# Recognition of a bacterial GIY-YIG domain-containing protein by a minibinder

The target, a bacterial GIY-YIG domain-containing protein (possibly a single domain of it): MNSGAYQLYIKVKKDLRIRVGSLGVCFFPAGNYIYTGSAMKNLEQRIARHIEGAKKIHWHIDYLLSSKHAEIVKVRKYSSTERKECYYNQKILKKKGAFVPAKGFGSSDCRKCESHLVGIR

The starting minibinder, 73 residues long: QRELARKMEEAIKEIKARAKSVDEALALARREARRLAAAAGLPGMRFVIVPVYDGDDDDDDVNYLFYPPFPPQ

Backbone model:
């Protein structure tokens, strides 16, 4: 099974101001972030793409990961035939110290989530 | 660079079999990456090595993915 949700644990080493597609310029204070995404096929290849670095920008997360000051430090993978991205992201949003650096980041398919990128203080 | 990546993939398989924790595996993998880079004439090259966990159970089998941090221009 090569489908499911994943979470990228990202360290941002310096305060960043980055244009994120149609969201405009977003501010990312230095710190720890968790991005939740999903792939209904080629899940492992999707994760490898994020770690290797995108050759072309396709998703909001690609803008952040193109910075040399943003680094993936670990990944959690949740294999499933069901779309559970929103379920896992809701758990992150409820964490102590959770904040949203950019409203609408990666959340176009999820009406319950303000963002699928969550900073953790 | 492809040959270095293949050697690193084989090394990671052996390290997974030997290491007793994720922290030990990462330390061994980083040391081996430095050795392989030096042998290839790239002694300053660092690999990014990322543990990939399956689910919430940190005791499950962990995969390790790696790449150079910046591709050459």
């Amino acid at each position: 099974m090569n489908s499911g949700a994943y979470q990228l644990y990202i360290k941002v080493k310096k305060d960043l101001r980055i244009r994120v597609g149609s969201l405009g310029v977003c501010f990312f204070p230095a710190g720890n972030y968790i991005y939740t995404g999903s792939a209904m096929k080629n899940l492992e290849q999707r994760i490898a793409r994020h770690i290797e670095g995108a050759k072309k920008i396709h998703w909001h997360i690609d803008y952040l990961l193109s910075s040399k000051h943003a680094e993936i430090v670990k990944v959690r993978k949740y294999s499933s035939t069901e779309r559970k991205e929103c379920y896992y992201n809701q758990k992150i949003l409820k964490k102590k110290g959770a904040f949203v650096p950019a409203k609408g980041f990666g959340s176009s398919d999820c009406r319950k989530c303000e963002s699928h990128l969550v900073g953790i203080r | 660079q492809r040959e270095l990546a293949r050697k690193m993939e084989e090394a990671i398989k052996e390290i997974k079999a030997r290491a007793k924790s994720v922290d030990e595996a990462l330390a061994l993998a980083r040391r081996e990456a430095r050795r392989l880079a030096a042998a290839a004439g790239l002694p300053g090259m660092r690999f990014v090595i990322v543990p990939v966990y399956d689910g919430d159970d940190d005791d499950d089998d962990v995969n390790y993915l790696f790449y150079p941090p910046f591709p050459p221009q």

The site combines a target strand, running from Ile72 to Tyr78, with a target helix bearing Ala48, Ile51 and Glu52. The binder's first strand pairs with the target strand through backbone hydrogen bonds from Pro51 and Tyr53. An aspartate-rich binder loop follows, reaching target Arg76, Lys77 and Tyr78, and the binder's second strand lays Leu65 and Tyr67 against the target helix.

All structures and binding changes here are computed rather than measured, and reflect how a predictive model rates each variant's interface. Each trial is made from, and compared with, the best design so far, called the reference.

## Trial 1: E10R

E10R, in the binder's first helix, leaves predicted affinity about the same, and the starting design remains the reference. Neither glutamate nor arginine makes a lasting contact with the target, which probably explains why even a reversal of charge is tolerated.

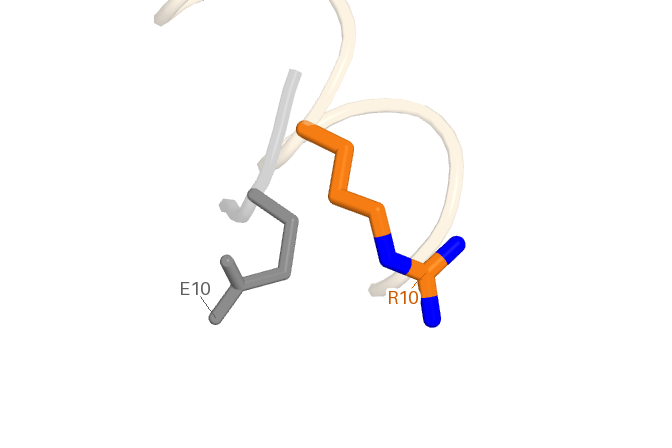
E10R, with the old side chain in gray and the new in orange; target residues, blue in these close-ups, are too distant to appear here. Throughout, dashed lines are the polar contacts of just the one model drawn; the text goes by what most predictions agree on, which may be fewer bonds.

## Trial 2: L65P

With L65P in the second strand, computed binding goes down, so leucine stays. Binder Leu65 rests against target Ile51, whereas proline has no consistent partner. The salt bridge from binder Asp58 to target Arg76 also disappears, and new packing by binder Tyr53 and Tyr67 does not compensate. Proline lacks an amide hydrogen and restricts the backbone, so it may disturb the strand as well as remove a hydrophobic contact.

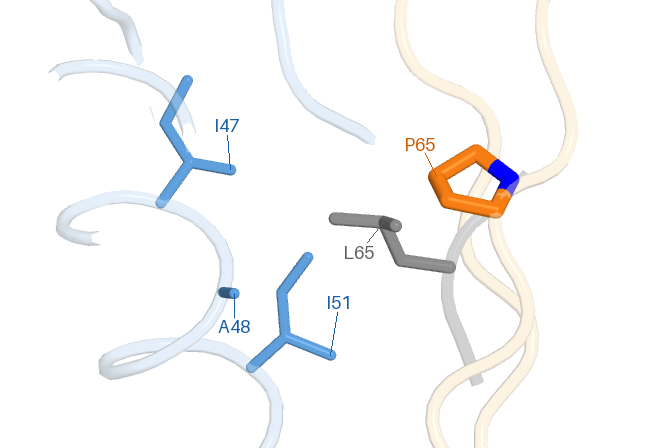
L65P beside target Ile47, Ala48 and Ile51.

## Trial 3: V48T

The first-strand replacement V48T makes no appreciable difference to computed binding and is not kept. Binder Val48 has no regular contact with the target, while threonine touches target Ile51. Both side chains are beta-branched and similar in size, and the added contact seems to be worth little.

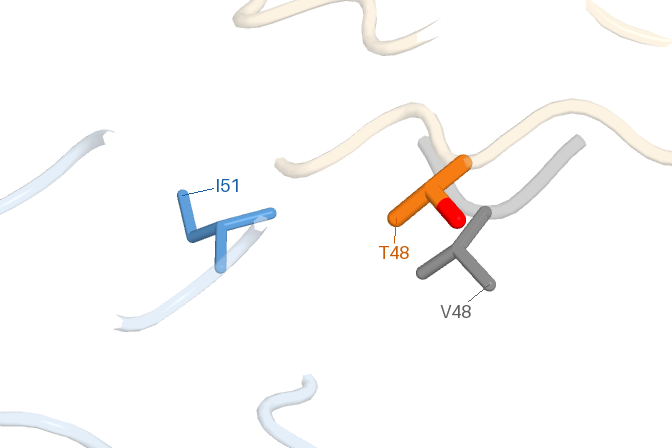
V48T with target Ile51.

## Trial 4: A29M+Y67F

A29M+Y67F alters the second helix and second strand together. Predicted affinity is higher, and the pair enters the reference.

Binder position 29 stays out of the interface as either alanine or methionine. Binder Phe67 keeps the tyrosine's contacts with target Ile51 and Glu52 and adds Ala48, while binder Tyr53 gains packing against target Arg76. A ring without a hydroxyl may sit more comfortably on this largely nonpolar patch of helix, but neither replacement is tested alone, so neither can be given the credit.

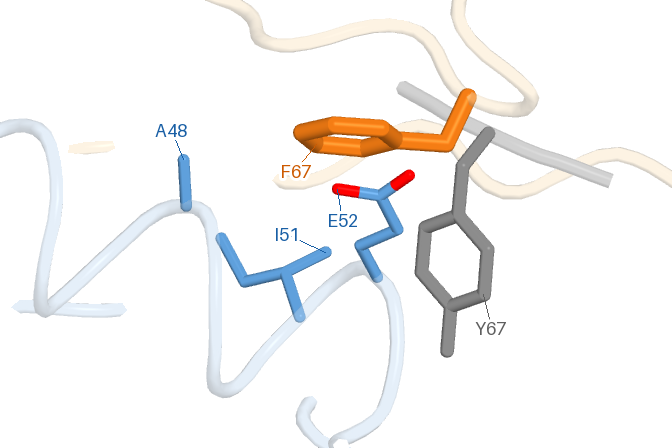
Y67F among target Ala48, Ile51 and Glu52.

## Trial 5: G55P

Computed binding goes down sharply with G55P, in the binder's loop, and glycine is retained. The backbone of binder Gly55 hydrogen-bonds to target Arg76 and to the backbone of target Lys77. Proline gives up these bonds for a contact with target Tyr78. Further along, binder Asp56 parts from Tyr78 and binder Asp58 loses its salt bridge. The loop probably depends on glycine's conformational freedom and amide hydrogen, both of which proline lacks.

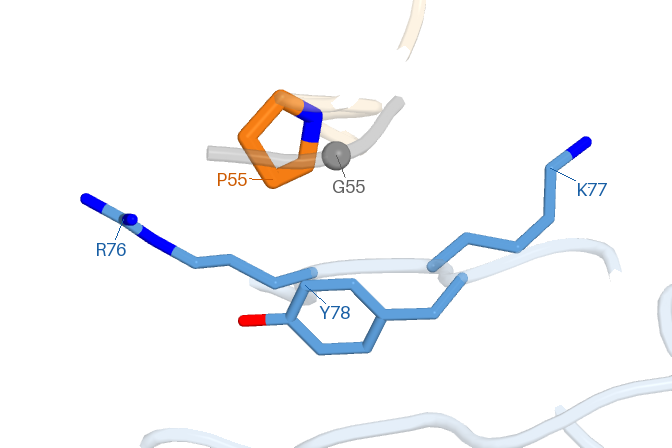
G55P next to target Arg76, Lys77 and Tyr78.

## Trial 6: Y53E

Y53E, in the first strand, gives lower predicted affinity and is set aside. Binder Tyr53 lies against target Lys74 and Arg76 while its backbone pairs with target Val75 and Lys77. Glutamate preserves the pairing and the Lys74 packing, and forms salt bridges with Lys74 and Arg76. However, it no longer packs against Arg76, and binder Asp56 loses its packing on target Tyr78. Exposed ion pairs must compete with water, and here they appear less valuable than a ring lying along the aliphatic stems of basic side chains.

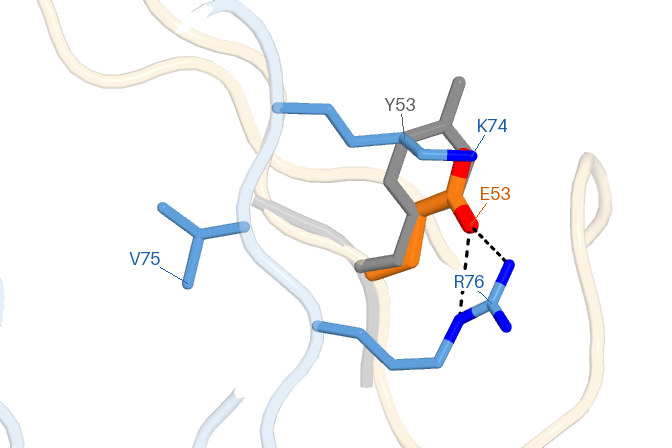
Y53E facing target Lys74, Val75 and Arg76.

## Trial 7: P51H

Predicted affinity is far lower with the first-strand replacement P51H, and the reference stands. Binder Pro51 fits against target Lys74 and makes a backbone hydrogen bond with target Val75. The histidine variant cannot be placed reliably on the target, so its contacts are unknown. Proline may hold this stretch of backbone in a shape suited to pairing.

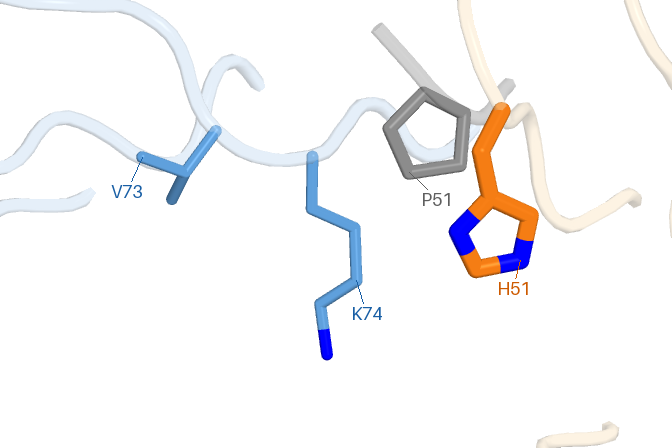
P51H near target Val73 and Lys74.

## Trial 8: D60G

Computed binding goes up with the loop replacement D60G, which joins A29M and Y67F in the reference. Neither aspartate nor glycine engages the target consistently, and the only change noted elsewhere is that binder Tyr53 stops packing against target Arg76. The contacts do not explain the gain. Glycine might ease a turn or reduce repulsion among the loop's crowded aspartates.

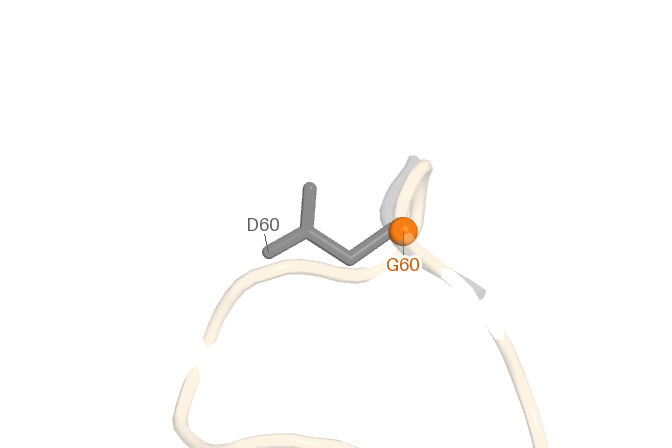
D60G, with no target residue near enough to be drawn.

## Trial 9: Y53V

With Y53V, predicted affinity is lower, and tyrosine stays in the first strand. Valine maintains the backbone hydrogen bonds to target Val75 and Lys77 but loses the side-chain contact with target Lys74. Although valine generally suits strands, it is probably too short to cover the surface that the ring covers.

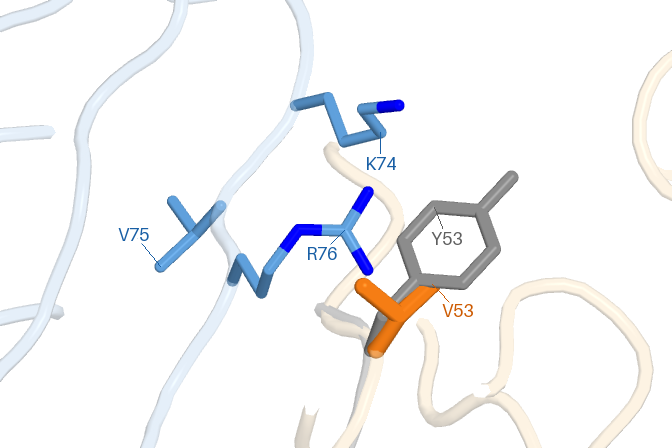
Y53V opposite target Lys74, Val75 and Arg76.

## Trial 10: Y53T

Y53T places threonine at the same position. Computed binding goes down steeply, leaving the reference unchanged. Again the backbone pairing survives and the packing on target Lys74 is lost. The loop gains salt bridges, from binder Asp54 to target Lys77 and from binder Asp56 to target Arg76, without making up the deficit. Threonine has valine's short reach and less nonpolar surface, which may account for the larger penalty.

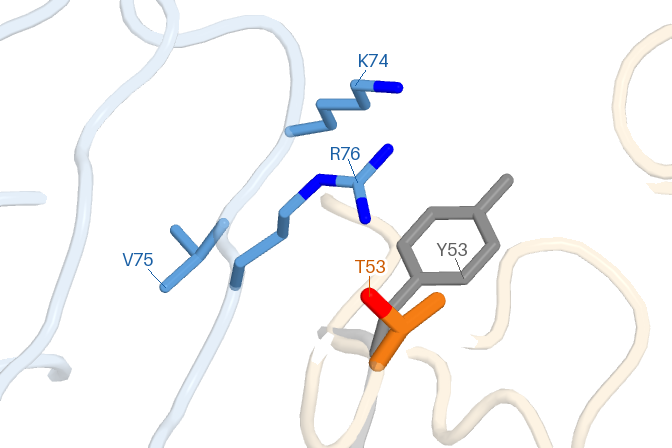
Y53T alongside target Lys74, Val75 and Arg76.

## Trial 11: P51Y+F67H

P51Y+F67H changes a residue in each binder strand; predicted affinity is much lower, and both are discarded. Binder Tyr51 keeps the backbone bond to target Val75 but lacks proline's contact with target Lys74. Binder His67 touches only target Glu52, abandoning the nonpolar Ala48 and Ile51. New contacts from binder Val48, Tyr53 and Asp57 do not offset this. Poorer hydrophobic packing is a plausible cause, although the shares of the two replacements cannot be separated.

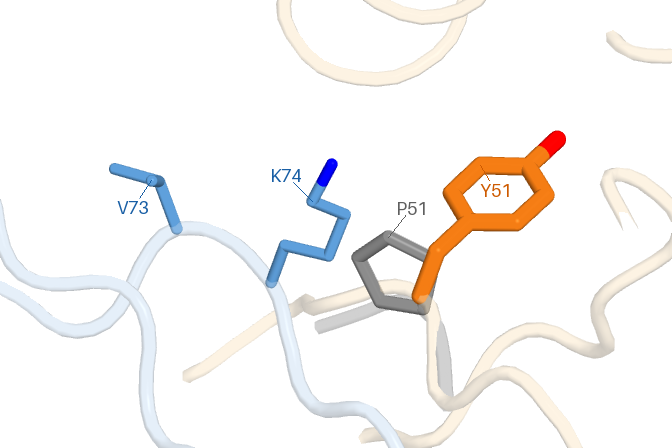
P51Y with target Val73 and Lys74.

## Trial 12: D58W

When the loop carries D58W, computed binding goes down by a wide margin, so aspartate is kept. Binder Asp58 forms a salt bridge with target Arg76, whereas tryptophan finds no stable partner. Binder Asp56 leaves target Tyr78 and pairs with Arg76 instead. Binder Val52 and Tyr53 gain some packing, but binder Phe67 loses target Ala48. These scattered changes suggest that the bulky, uncharged indole shifts the interface beyond removing an ion pair.

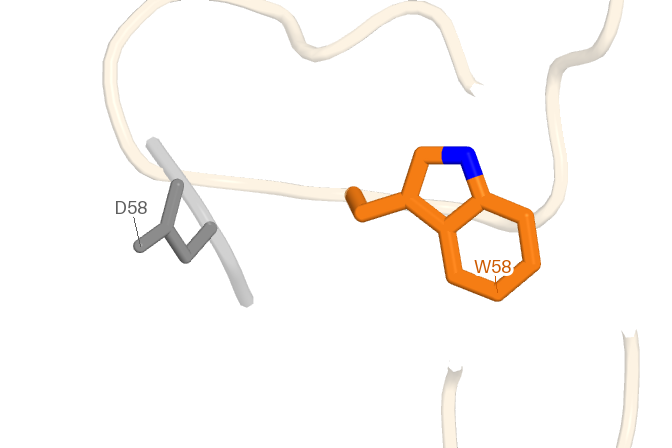
D58W, with the old binder superimposed on the new pose and no target residue close enough to show.

## Trial 13: V50H

V50H, in the first strand, yields far lower predicted affinity and is not adopted. Binder Val50 spans the two parts of the site, touching Ile51 on the target helix and Lys74 on the target strand. Histidine contacts target Ile51 and Val75 instead. Although contacts appear elsewhere, binder Pro51 loses both its packing and its backbone bond, and binder Phe67 comes away from target Ile51. A larger, more polar side chain appears to pry apart a close fit.

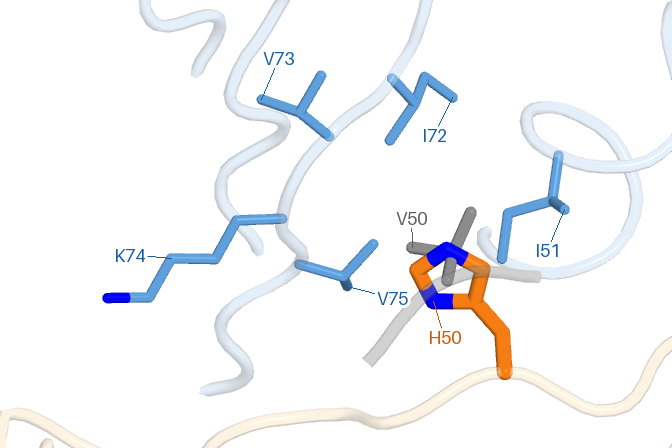
V50H surrounded by target Ile51, Ile72, Val73, Lys74 and Val75.

## Trial 14: D56Q

Computed binding holds roughly level with the loop replacement D56Q, and the reference keeps aspartate. Binder Asp56 hydrogen-bonds to target Tyr78 and packs against it, while glutamine only grazes target Arg76 and Tyr78. Binder Phe70 meanwhile gains a contact with target Lys55. Either the Tyr78 interactions contribute little or the new contact balances their loss.

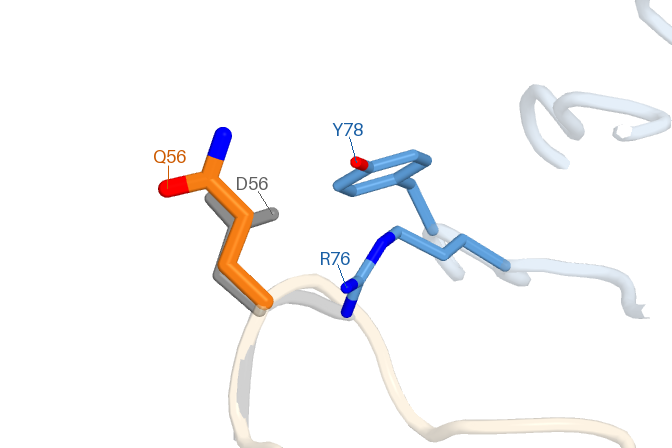
D56Q near target Arg76 and Tyr78.

## Trial 15: V52A+Y53L

V52A+Y53L replaces neighbors in the first strand. Predicted affinity is far lower, and neither is carried forward. In the reference, binder Val52 sits against target Val75, and binder Tyr53 supplies backbone pairing and packing on target Lys74. The variant has no dependable modelled position. Trimming adjacent side chains may leave the paired strand too little support, but the loss cannot be assigned to either alone.

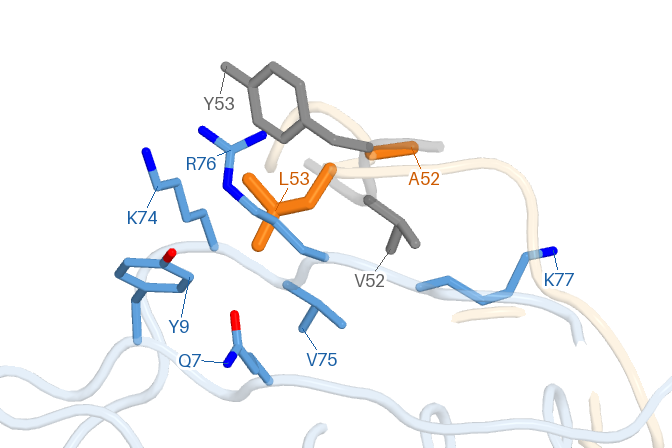
V52A+Y53L overlaid on the earlier design's pose, with target Gln7, Tyr9 and Lys74 through Lys77.

## Trial 16: P51F+G55F

With P51F+G55F, in the first strand and the loop, computed binding goes down heavily and the reference is retained. Binder Pro51 and Gly55 bond to the backbones of target Val75 and Lys77, respectively. The variant's placement is too uncertain for new contacts to be read. The result agrees with the earlier single replacements at these positions, suggesting that the distinctive backbone preferences of proline and glycine matter here.

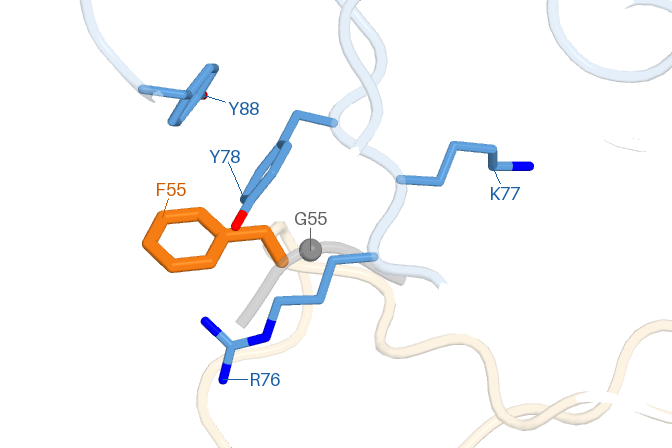
G55F with target Arg76, Lys77, Tyr78 and Tyr88.

## Trial 17: V50Y

Predicted affinity is much lower for V50Y, so valine remains in the first strand. Binder Val50 nestles against target Ile51 and Lys74, but with tyrosine no convincing arrangement of the complex emerges. Taken with V50H, this suggests that the space between the target's helix and strand is too tight for an aromatic ring.

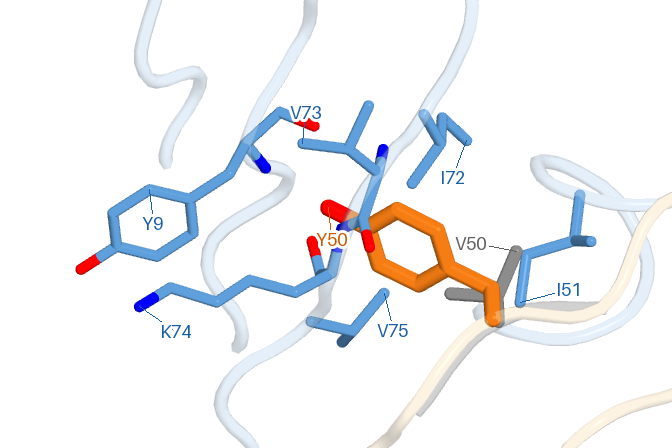
V50Y overlaid on the earlier design's pose, with target Tyr9, Ile51 and Ile72 through Val75.

## Trial 18: P69R

With P69R in the second strand, computed binding goes up, and the variant becomes the reference. Binder Pro69 has no sustained contact with the target. Arginine hydrogen-bonds to the backbone of target Ile51 and Glu52 and lies against Glu52, while binder Leu65 regains the packing on target Ile51 seen at the start. Carbonyls at the C-terminal end of a helix often lack partners, so a long, positively charged donor plausibly suits this spot. Removing proline may also help the strand settle.

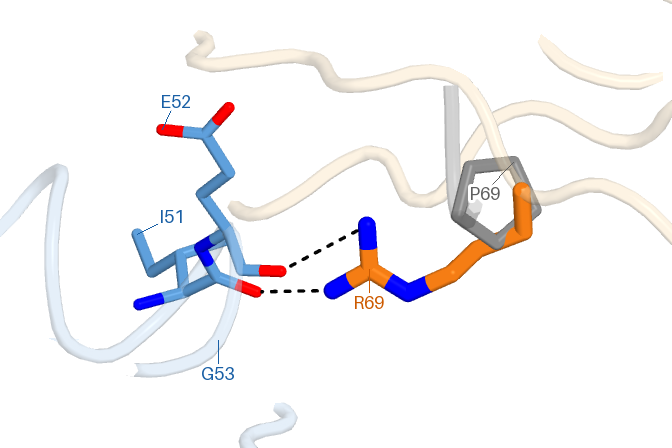
P69R beside target Ile51, Glu52 and Gly53.

## The resulting design

The best design carries A29M+D60G+Y67F+P69R, and its predicted affinity is far higher than that of the start. Its interface is modelled with confidence.

Its sequence: QRELARKMEEAIKEIKARAKSVDEALALMRREARRLAAAAGLPGMRFVIVPVYDGDDDDGDVNYLFFPRFPPQ

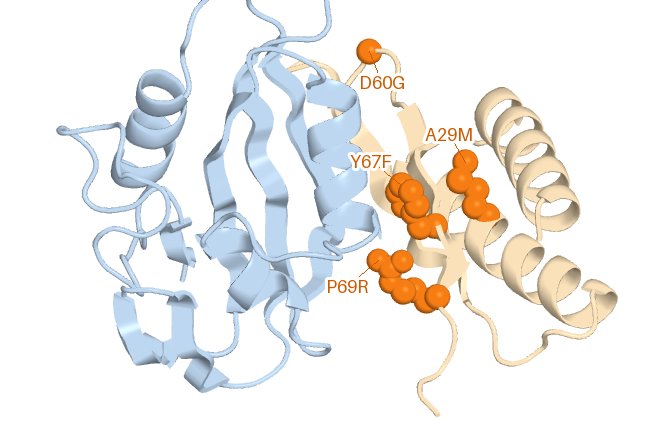
The whole final complex, with the target in pale blue, the binder in pale orange and the side chains that differ from the start as orange spheres.

## What this target wants from a binder

The predictions favor a binder strand and loop whose backbone pairs with target Val75 and Lys77. Along that stretch, they prefer a compact hydrophobic residue at binder position 50, where valine meets target Ile51, Ile72 and Lys74, followed by Pro51, a ring such as Tyr53 against target Lys74, and a flexible Gly55. Binder Val52 adds nonpolar packing, though it is never varied alone. In the loop, they favor binder Asp58 opposite target Arg76 and glycine at position 60, while position 56 accepts glutamine.

Against the target helix, the predictions favor nonpolar side chains, binder Leu65 and Phe67, over target Ala48 and Ile51, with the caveat that Phe67 arrives together with Met29. A long hydrogen-bond donor, binder Arg69, reaches the backbone at the helix's end.

They disfavor aromatic rings at binder positions 50, 51 and 58, proline at 55 or 65, and short or acidic side chains at 53. Added salt bridges to the target's basic strand do not rescue computed binding in variants that give up close packing or backbone pairing.